# Reshaping an antibody against a Desulfosporosinus Spo0A homolog

The target is a stage 0 sporulation protein A homolog from Desulfosporosinus, possibly just one domain of it, and the binder is an antibody Fv. All structures and binding outcomes here are computed, so however plausible they look, none is a measurement.

Target sequence: MNINKINVLIADDNRAFNELLCEYLDCQNEIIVVGTAFDGLDAVDLIIKEEPDVVVLDIIMPKLDGVGVINKINSAKINRKPQFIMLSAMGDENITQQALDLGAKYFIQKPFDMDTLVNKIRELLYDKQLEVSA

Starting design: VH: DVQLQESGPGLVKPSQSLSLTCSVTGYPITEEDLFSWIRQFPGNKLEWMGYILFDQARLFNPSLKSRFSITRDTSKNQFFLKLNSVTTEDTATYYCTRTELGKRGFVFWGQGTSVTVSS VL: DIQLTQTTSSLSASLGDRVTISCRASQDIKNRLNWYQQKPDGTVKLLIYYASNLQSGVPSRFTASGSGRDYSLAISNLEQEDIATYFCQQTKSFPPTFGGGTKLEIK

A model of the two together, with the target as the first chain:
Amino acid sequence: MNINKINVLIADDNRAFNELLCEYLDCQNEIIVVGTAFDGLDAVDLIIKEEPDVVVLDIIMPKLDGVGVINKINSAKINRKPQFIMLSAMGDENITQQALDLGAKYFIQKPFDMDTLVNKIRELLYDKQLEVSA
Amino acid sequence: DVQLQESGPGLVKPSQSLSLTCSVTGYPITEEDLFSWIRQFPGNKLEWMGYILFDQARLFNPSLKSRFSITRDTSKNQFFLKLNSVTTEDTATYYCTRTELGKRGFVFWGQGTSVTVSS
Amino acid sequence: DIQLTQTTSSLSASLGDRVTISCRASQDIKNRLNWYQQKPDGTVKLLIYYASNLQSGVPSRFTASGSGRDYSLAISNLEQEDIATYFCQQTKSFPPTFGGGTKLEIK
Repeated sequence: MNINKINVLIADDNRAFNELLCEYLDCQNEIIVVGTAFDGLDAVDLIIKEEPDVVVLDIIMPKLDGVGVINKINSAKINRKPQFIMLSAMGDENITQQALDLGAKYFIQKPFDMDTLVNKIRELLYDKQLEVSA
Repeated sequence: DVQLQESGPGLVKPSQSLSLTCSVTGYPITEEDLFSWIRQFPGNKLEWMGYILFDQARLFNPSLKSRFSITRDTSKNQFFLKLNSVTTEDTATYYCTRTELGKRGFVFWGQGTSVTVSS
Repeated sequence: DIQLTQTTSSLSASLGDRVTISCRASQDIKNRLNWYQQKPDGTVKLLIYYASNLQSGVPSRFTASGSGRDYSLAISNLEQEDIATYFCQQTKSFPPTFGGGTKLEIK
């Protein structure tokens, strides 16, 4: 486990957003994008395969929504549970609250400035470093 | 078919805010469309100012820090630039552009609007 | 930020000539480089994307190549409408950045 890096998986069905976010995160020294998914079922498969530290997860996606992804990962056999940062639009408050109740770490409302997301990921890297030193 | 046109004041005083409009015609803006502002200083230097992906996200050039914002008005098929606390160094021609992510290129450009920052 | 250098700021050539415009990046940009044409009236269009791919509607007399840090745009059989300033632009890292431009004049 690299204590100075944080592995991030992105799950969002908007291809332009997904690509832009991946490119921006790849520019951050401490962040490694380990995969991208465009629907919830692919997201589950990639989370199990890649075991990321953080999943940036859209609430509304085809095939399986964000709550469904968290439920499947909570039941999955994985060595370490990822932390979820949820992305949601205005009007999705009920499903967002369900994701938080299932253990999602943070929520960010769209539209947002990309630096807001980067700062949340950096907070989770700091938390990861504290866990190792304890 | 896609046409972009900038509009706004040609002269702004130092310390004030610069506001520009990009009007998009021939194409309804969607949440998968990535637009940008780019400016060209005297002497030809081009600077990318920021991206907006409508209803999704915004990304800004670090050189502009918190001075710069981009917003939109869906009812008019427009997006806007706001640059606070301008100085004479913000004198430039301002372009709005549409990006094609597969090419990562600024494919559609407006005609540009000249802005002078002067007392 | 990745810097792009176009060491030739201006060049002059005759109709029918072939010219080459260079762009050097401050680091390896892995072919993530575009070329733009800015006409004297200020209109800008994309010519080349991803180092060598010709944008739709651009004449085949425009070609481009390069890798790593070194890239070039070539224009064959120069025509009057090729009077413009040519810019390279990298897409490898944020922020995207541009070269200083090379102004082409035709005698």

Numbering runs sequentially along each chain. Antibody residues are labelled heavy-chain or light-chain; all others belong to the target.

The starting Fv covers a helical face and its neighbouring loops. CDR-H2 makes much of the contact: heavy-chain Gln56 and Arg58 form backbone hydrogen bonds with the loop carrying Phe112 and Met114, while heavy-chain Leu53, Ala57 and Leu59 together cover Ala16, Phe17, Tyr24 and Met114. Heavy-chain Glu31 reaches Asn14, heavy-chain Arg104 pairs with Glu23, and light-chain Phe94 lies across Leu20, Glu23, Tyr24 and Cys27.

This design is the first baseline, and each candidate is built from and compared with the baseline of the moment.

## Candidate 1

Heavy-chain Glu31→Asp / light-chain Ser93→Asp ranks higher and becomes the baseline. The shorter acid in CDR-H1 keeps the backbone hydrogen bond to Asn14. In CDR-L3, aspartate settles against Cys27, which serine only grazed. That closer fit may help, though either change could be responsible.

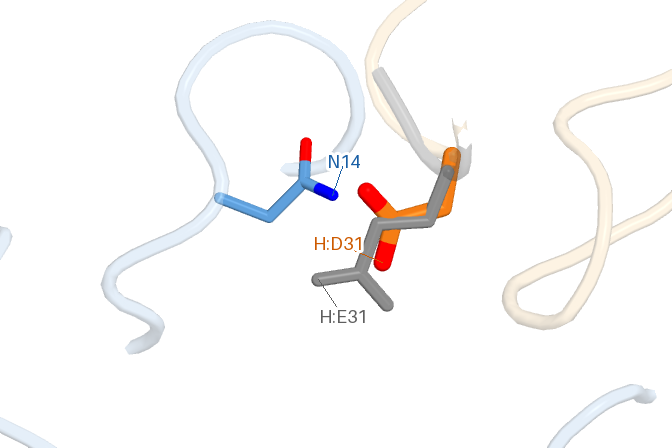
Heavy-chain Glu31→Asp beside Asn14, with the old side chain gray, the new one orange and target residues blue. These views use one predicted model apiece and draw its polar contacts as dashes; the text follows the consensus of the predictions, so the two can differ.

## Candidate 2

Heavy-chain Arg58→Thr / light-chain Phe94→Gly ranks far lower. Threonine preserves the backbone bonds to Phe112 and Met114 but gives up packing against Phe112. Glycine removes the ring that covered Glu23, Tyr24 and Cys27, probably a costly loss of buried surface despite a few new contacts elsewhere.

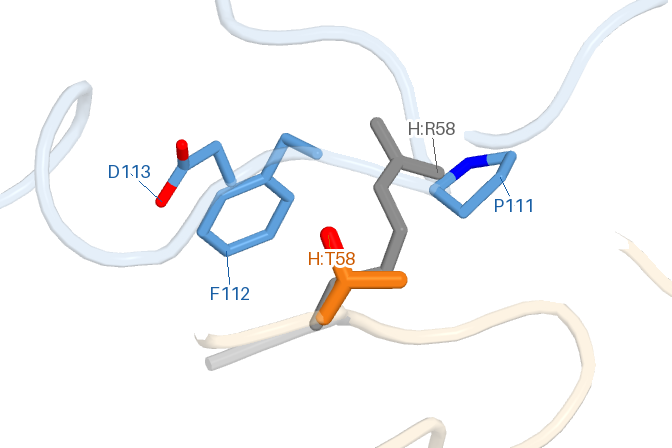
Heavy-chain Arg58→Thr with Pro111, Phe112 and Asp113.

## Candidate 3

With heavy-chain Glu32→Trp / Ala57→Ile, the design falls far below the baseline. Tryptophan leans on Asp13 and Asn14, where glutamate hardly met the target. Isoleucine adds Leu20 and Phe112 to alanine's partners, Phe17 and Met114. Extra contacts do not explain a drop, though the bulk may crowd the backbone pairing next door.

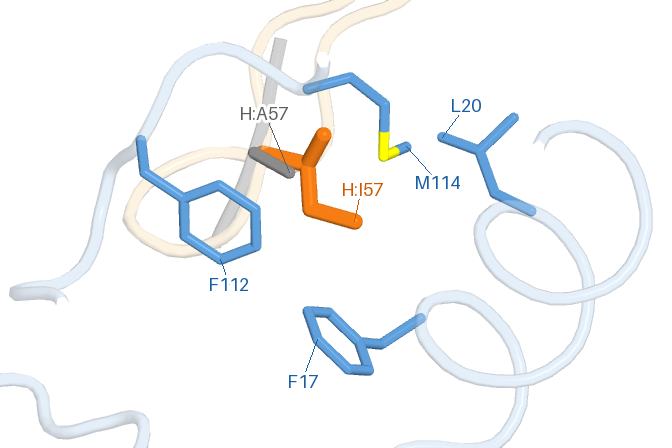
Heavy-chain Ala57→Ile among Phe17, Leu20, Phe112 and Met114.

## Candidate 4

Heavy-chain Leu34→Ile / Arg58→Ser ranks about level, and the baseline stays. Isoleucine touches Leu20 just as leucine did. Serine loses the packing on Phe112 but retains both backbone bonds, suggesting that the main chain matters most here. That makes the missing phenylalanine the likelier problem in candidate 2.

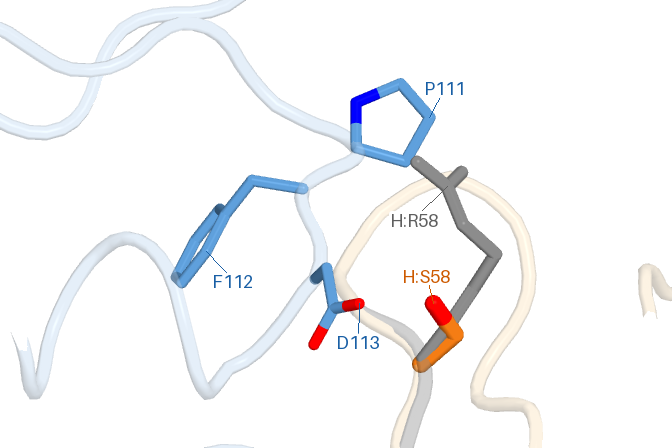
Heavy-chain Arg58→Ser next to Pro111, Phe112 and Asp113.

## Candidate 5

Heavy-chain Leu53→Tyr / Leu59→Gly lands far lower. Tyrosine trades Ala16 for Leu20, keeps Phe17 and hydrogen-bonds to Asn14. Glycine abandons Tyr24 and Met114, and heavy-chain Arg58 slips off the Phe112 side chain. One new polar bond may be poor payment for uncovering a hydrophobic patch.

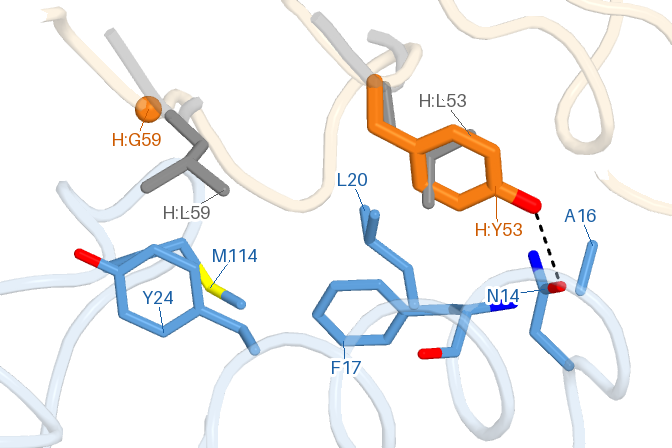
Heavy-chain Leu53→Tyr / Leu59→Gly with Asn14, Ala16, Phe17, Leu20, Tyr24 and Met114.

## Candidate 6

Heavy-chain Phe35→His / Leu59→Ile ranks higher, and both changes carry forward. Neither residue at heavy-chain position 35 makes lasting target contact. Isoleucine holds Tyr24 and Met114 and adds Leu20, which heavy-chain Leu53 and Leu101 now also reach, while a few other contacts fade. The branched side chain plausibly fits this greasy patch better, but histidine could be helping indirectly.

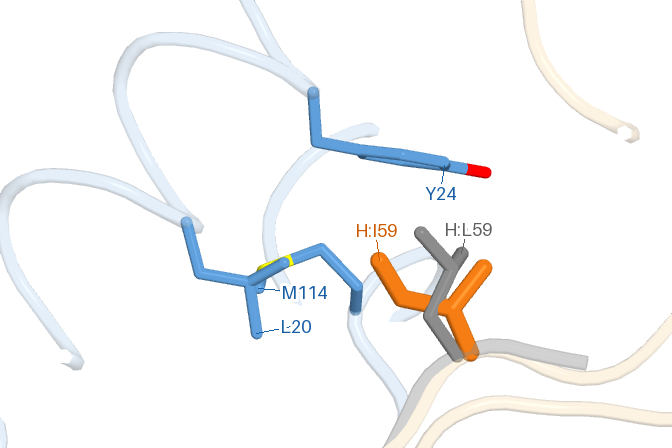
Heavy-chain Leu59→Ile against Leu20, Tyr24 and Met114.

## Candidate 7

Heavy-chain Gln56→Val / Leu101→Val leaves the ranking about where it was, so neither is kept. The first valine loses Lys110, hydrogen bond included, but retains Phe17 and the backbone bond to Phe112. The second largely withdraws from Ala16, Glu19 and Leu20. New contacts, including a salt bridge from light-chain Arg32 to Glu23, may compensate.

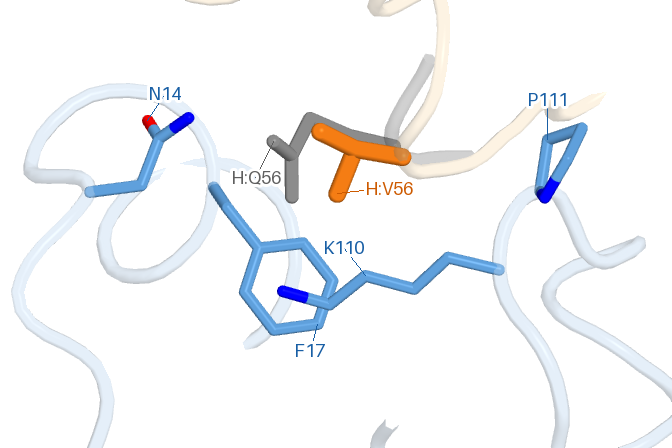
Heavy-chain Gln56→Val near Asn14, Phe17, Lys110 and Pro111.

## Candidate 8

Heavy-chain Asp31→Gly / Leu34→Phe ranks far below the baseline. Aspartate was hydrogen-bonded to Asn14, whereas glycine has no stable contact. Phenylalanine keeps Leu20 and adds Ala16. A more flexible CDR-H1 may have lost its anchor, or the ring may be too large for its place.

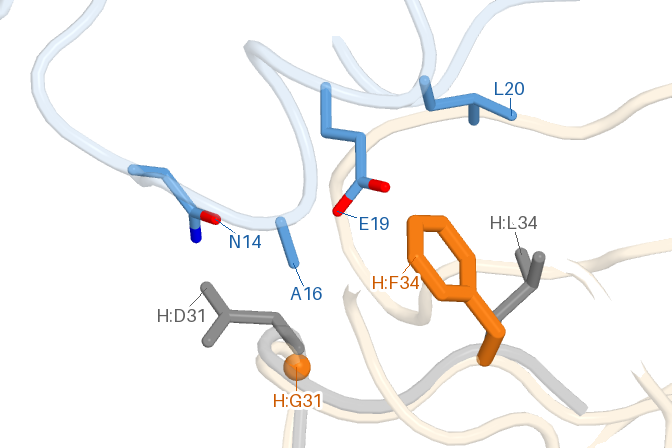
Heavy-chain Asp31→Gly / Leu34→Phe with Asn14, Ala16, Glu19 and Leu20.

## Candidate 9

Light-chain Asp93→Gln / Phe94→Tyr ranks roughly even, leaving the baseline in place. Glutamine only brushes Cys27, as aspartate does in this baseline. Tyrosine keeps a ring on Tyr24 and Cys27 and adds packing and a hydrogen bond with Glu23. The ring appears to be what counts, with no evident gain from the hydroxyl.

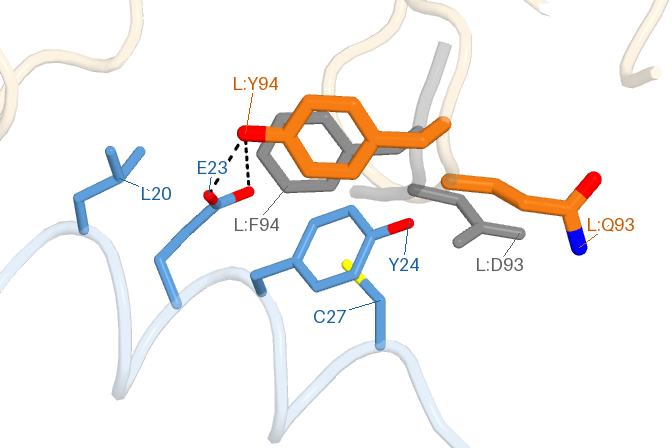
Light-chain Asp93→Gln / Phe94→Tyr beside Leu20, Glu23, Tyr24 and Cys27.

## Candidate 10

Heavy-chain Gly102→Ser / light-chain Pro96→Lys ranks higher and takes over as the baseline. Serine, like glycine, only skims Glu19. Proline had no settled contact, but lysine's long, positive side chain forms a salt bridge with Glu23. That charge pairing is the most visible explanation, although serine might also steady CDR-H3.

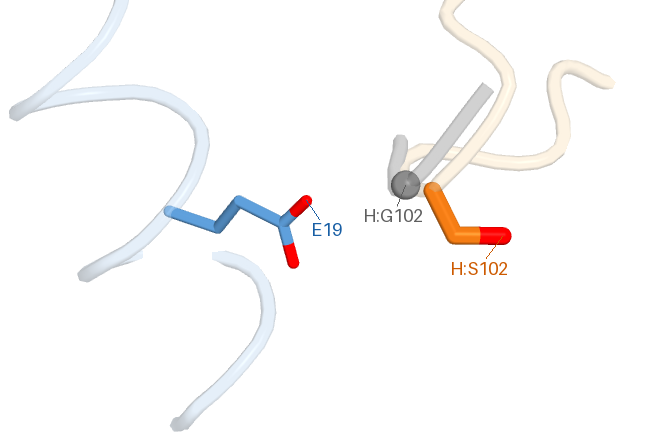
Heavy-chain Gly102→Ser near Glu19.

## Candidate 11

Heavy-chain Leu53→Arg / light-chain Phe94→Ile drops far down the ranking. The complex cannot be placed reliably, so its new contacts are unknown. Leucine had covered Ala16 and Phe17, an unpromising home for a charge, and phenylalanine had spanned Glu23, Tyr24 and Cys27.

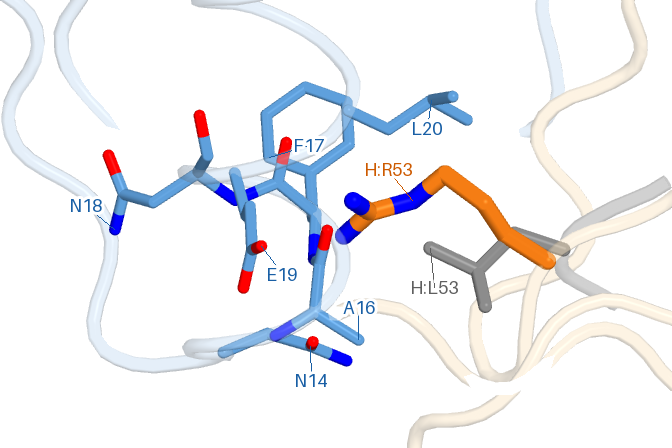
Heavy-chain Leu53→Arg, laid onto the earlier design's pose, with Asn14, Ala16, Phe17, Asn18, Glu19 and Leu20.

## Candidate 12

Heavy-chain Gln56→Val / Leu101→Ile ranks much the same and is not adopted. Valine swaps Lys110 for Phe17 while preserving the backbone bond to Phe112. Isoleucine holds Ala16 and Glu19 but lets go of Leu20. As in candidate 7, both positions seem to tolerate a branched hydrophobic residue.

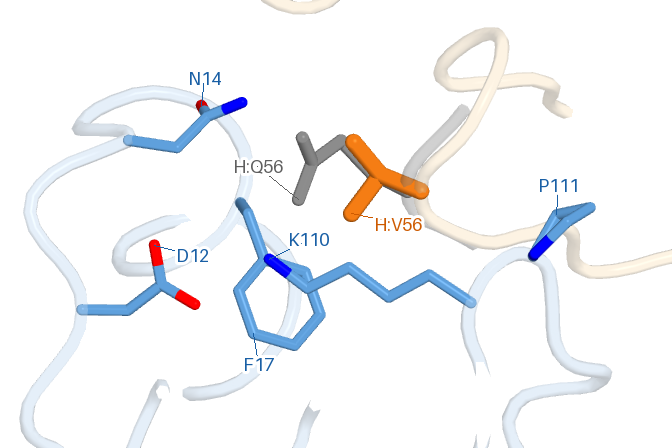
Heavy-chain Gln56→Val with Asp12, Asn14, Phe17, Lys110 and Pro111.

## Candidate 13

For heavy-chain Leu53→Trp / light-chain Phe94→Leu, the ranking is far lower. No trustworthy binding arrangement emerges. Tryptophan may be too big for leucine's spot on Ala16 and Phe17, while the new light-chain leucine lacks the flat face that lay along Tyr24. Their effects cannot be separated.

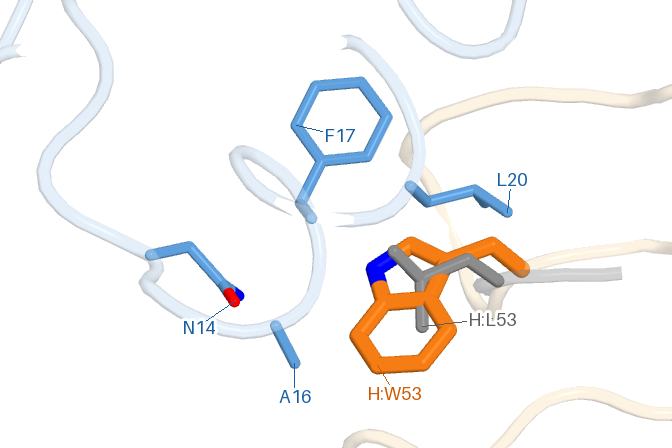
Heavy-chain Leu53→Trp with Asn14, Ala16, Phe17 and Leu20.

## Candidate 14

Heavy-chain Arg58→Lys / light-chain Phe94→Arg also ranks far lower. Lysine keeps the backbone bonds and Phe112 packing, losing Asp113. The new arginine touches and hydrogen-bonds to Tyr24 and forms a salt bridge with Asp115, but leaves Glu23 and Cys27. Since serine was tolerated at heavy-chain position 58, the lost ring is the stronger suspect.

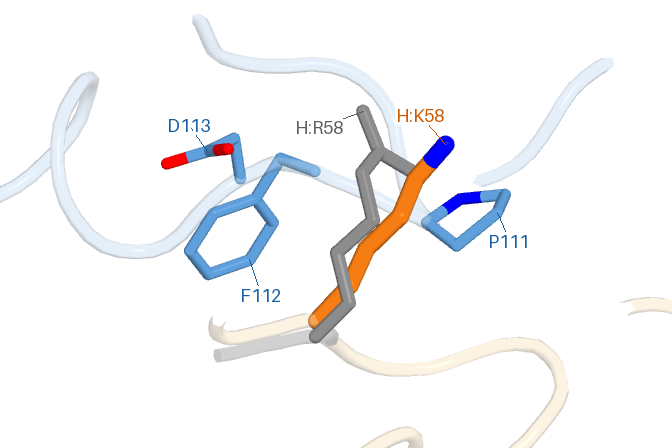
Heavy-chain Arg58→Lys beside Pro111, Phe112 and Asp113.

## Candidate 15

Heavy-chain Leu101→Val / light-chain Phe94→Ile comes out far lower. Valine keeps Ala16 and Glu19 but loses Leu20. Isoleucine retains only Tyr24, and heavy-chain Arg104 also leaves Glu23. The same valine was tolerated in candidate 7, on an earlier baseline, which suggests that hydrophobicity alone cannot replace the light-chain ring.

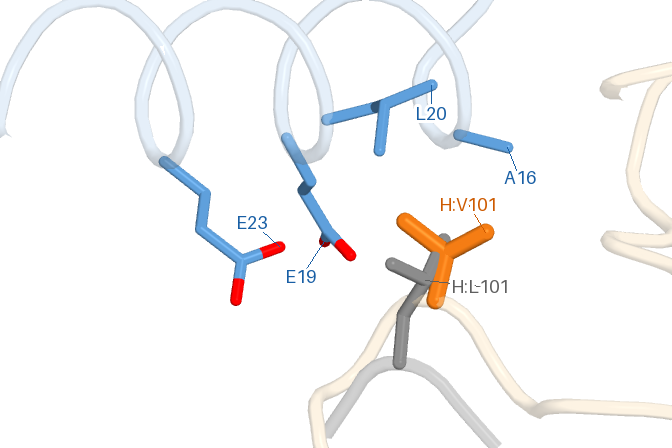
Heavy-chain Leu101→Val with Ala16, Glu19, Leu20 and Glu23.

## The resulting design

Candidate 10 is the best overall, ranking far higher than the start with a confidently predicted interface. It carries heavy-chain Glu31→Asp / Phe35→His / Leu59→Ile / Gly102→Ser and light-chain Ser93→Asp / Pro96→Lys.

Final design: VH: DVQLQESGPGLVKPSQSLSLTCSVTGYPITDEDLHSWIRQFPGNKLEWMGYILFDQARIFNPSLKSRFSITRDTSKNQFFLKLNSVTTEDTATYYCTRTELSKRGFVFWGQGTSVTVSS VL: DIQLTQTTSSLSASLGDRVTISCRASQDIKNRLNWYQQKPDGTVKLLIYYASNLQSGVPSRFTASGSGRDYSLAISNLEQEDIATYFCQQTKDFPKTFGGGTKLEIK

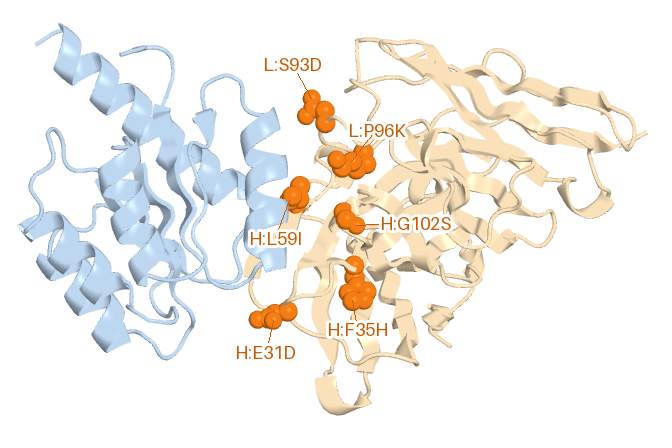
The whole final complex, with the target pale blue, the binder pale orange and side chains that differ from the start as orange spheres.

## What this target wants

The predictions favor medium-sized hydrophobic side chains on the helical face: heavy-chain Leu53 on Ala16 and Phe17, and heavy-chain Ile59 on Leu20, Tyr24 and Met114. They favor an aromatic ring, phenylalanine or tyrosine, at light-chain position 94, lying over Glu23, Tyr24 and Cys27.

Around that core, they favor heavy-chain Asp31 at Asn14, light-chain Lys96 opposite Glu23, and intact backbone pairing from heavy-chain positions 56 and 58 to the Phe112 loop. Side chains at those two positions and at heavy-chain position 101 have some latitude.

The changes to avoid appear to be nonaromatic residues at light-chain position 94, glycine at heavy-chain positions 31 or 59, and added bulk at heavy-chain positions 32, 34, 53 or 57. Every change was tried with a partner, so these preferences remain inferences.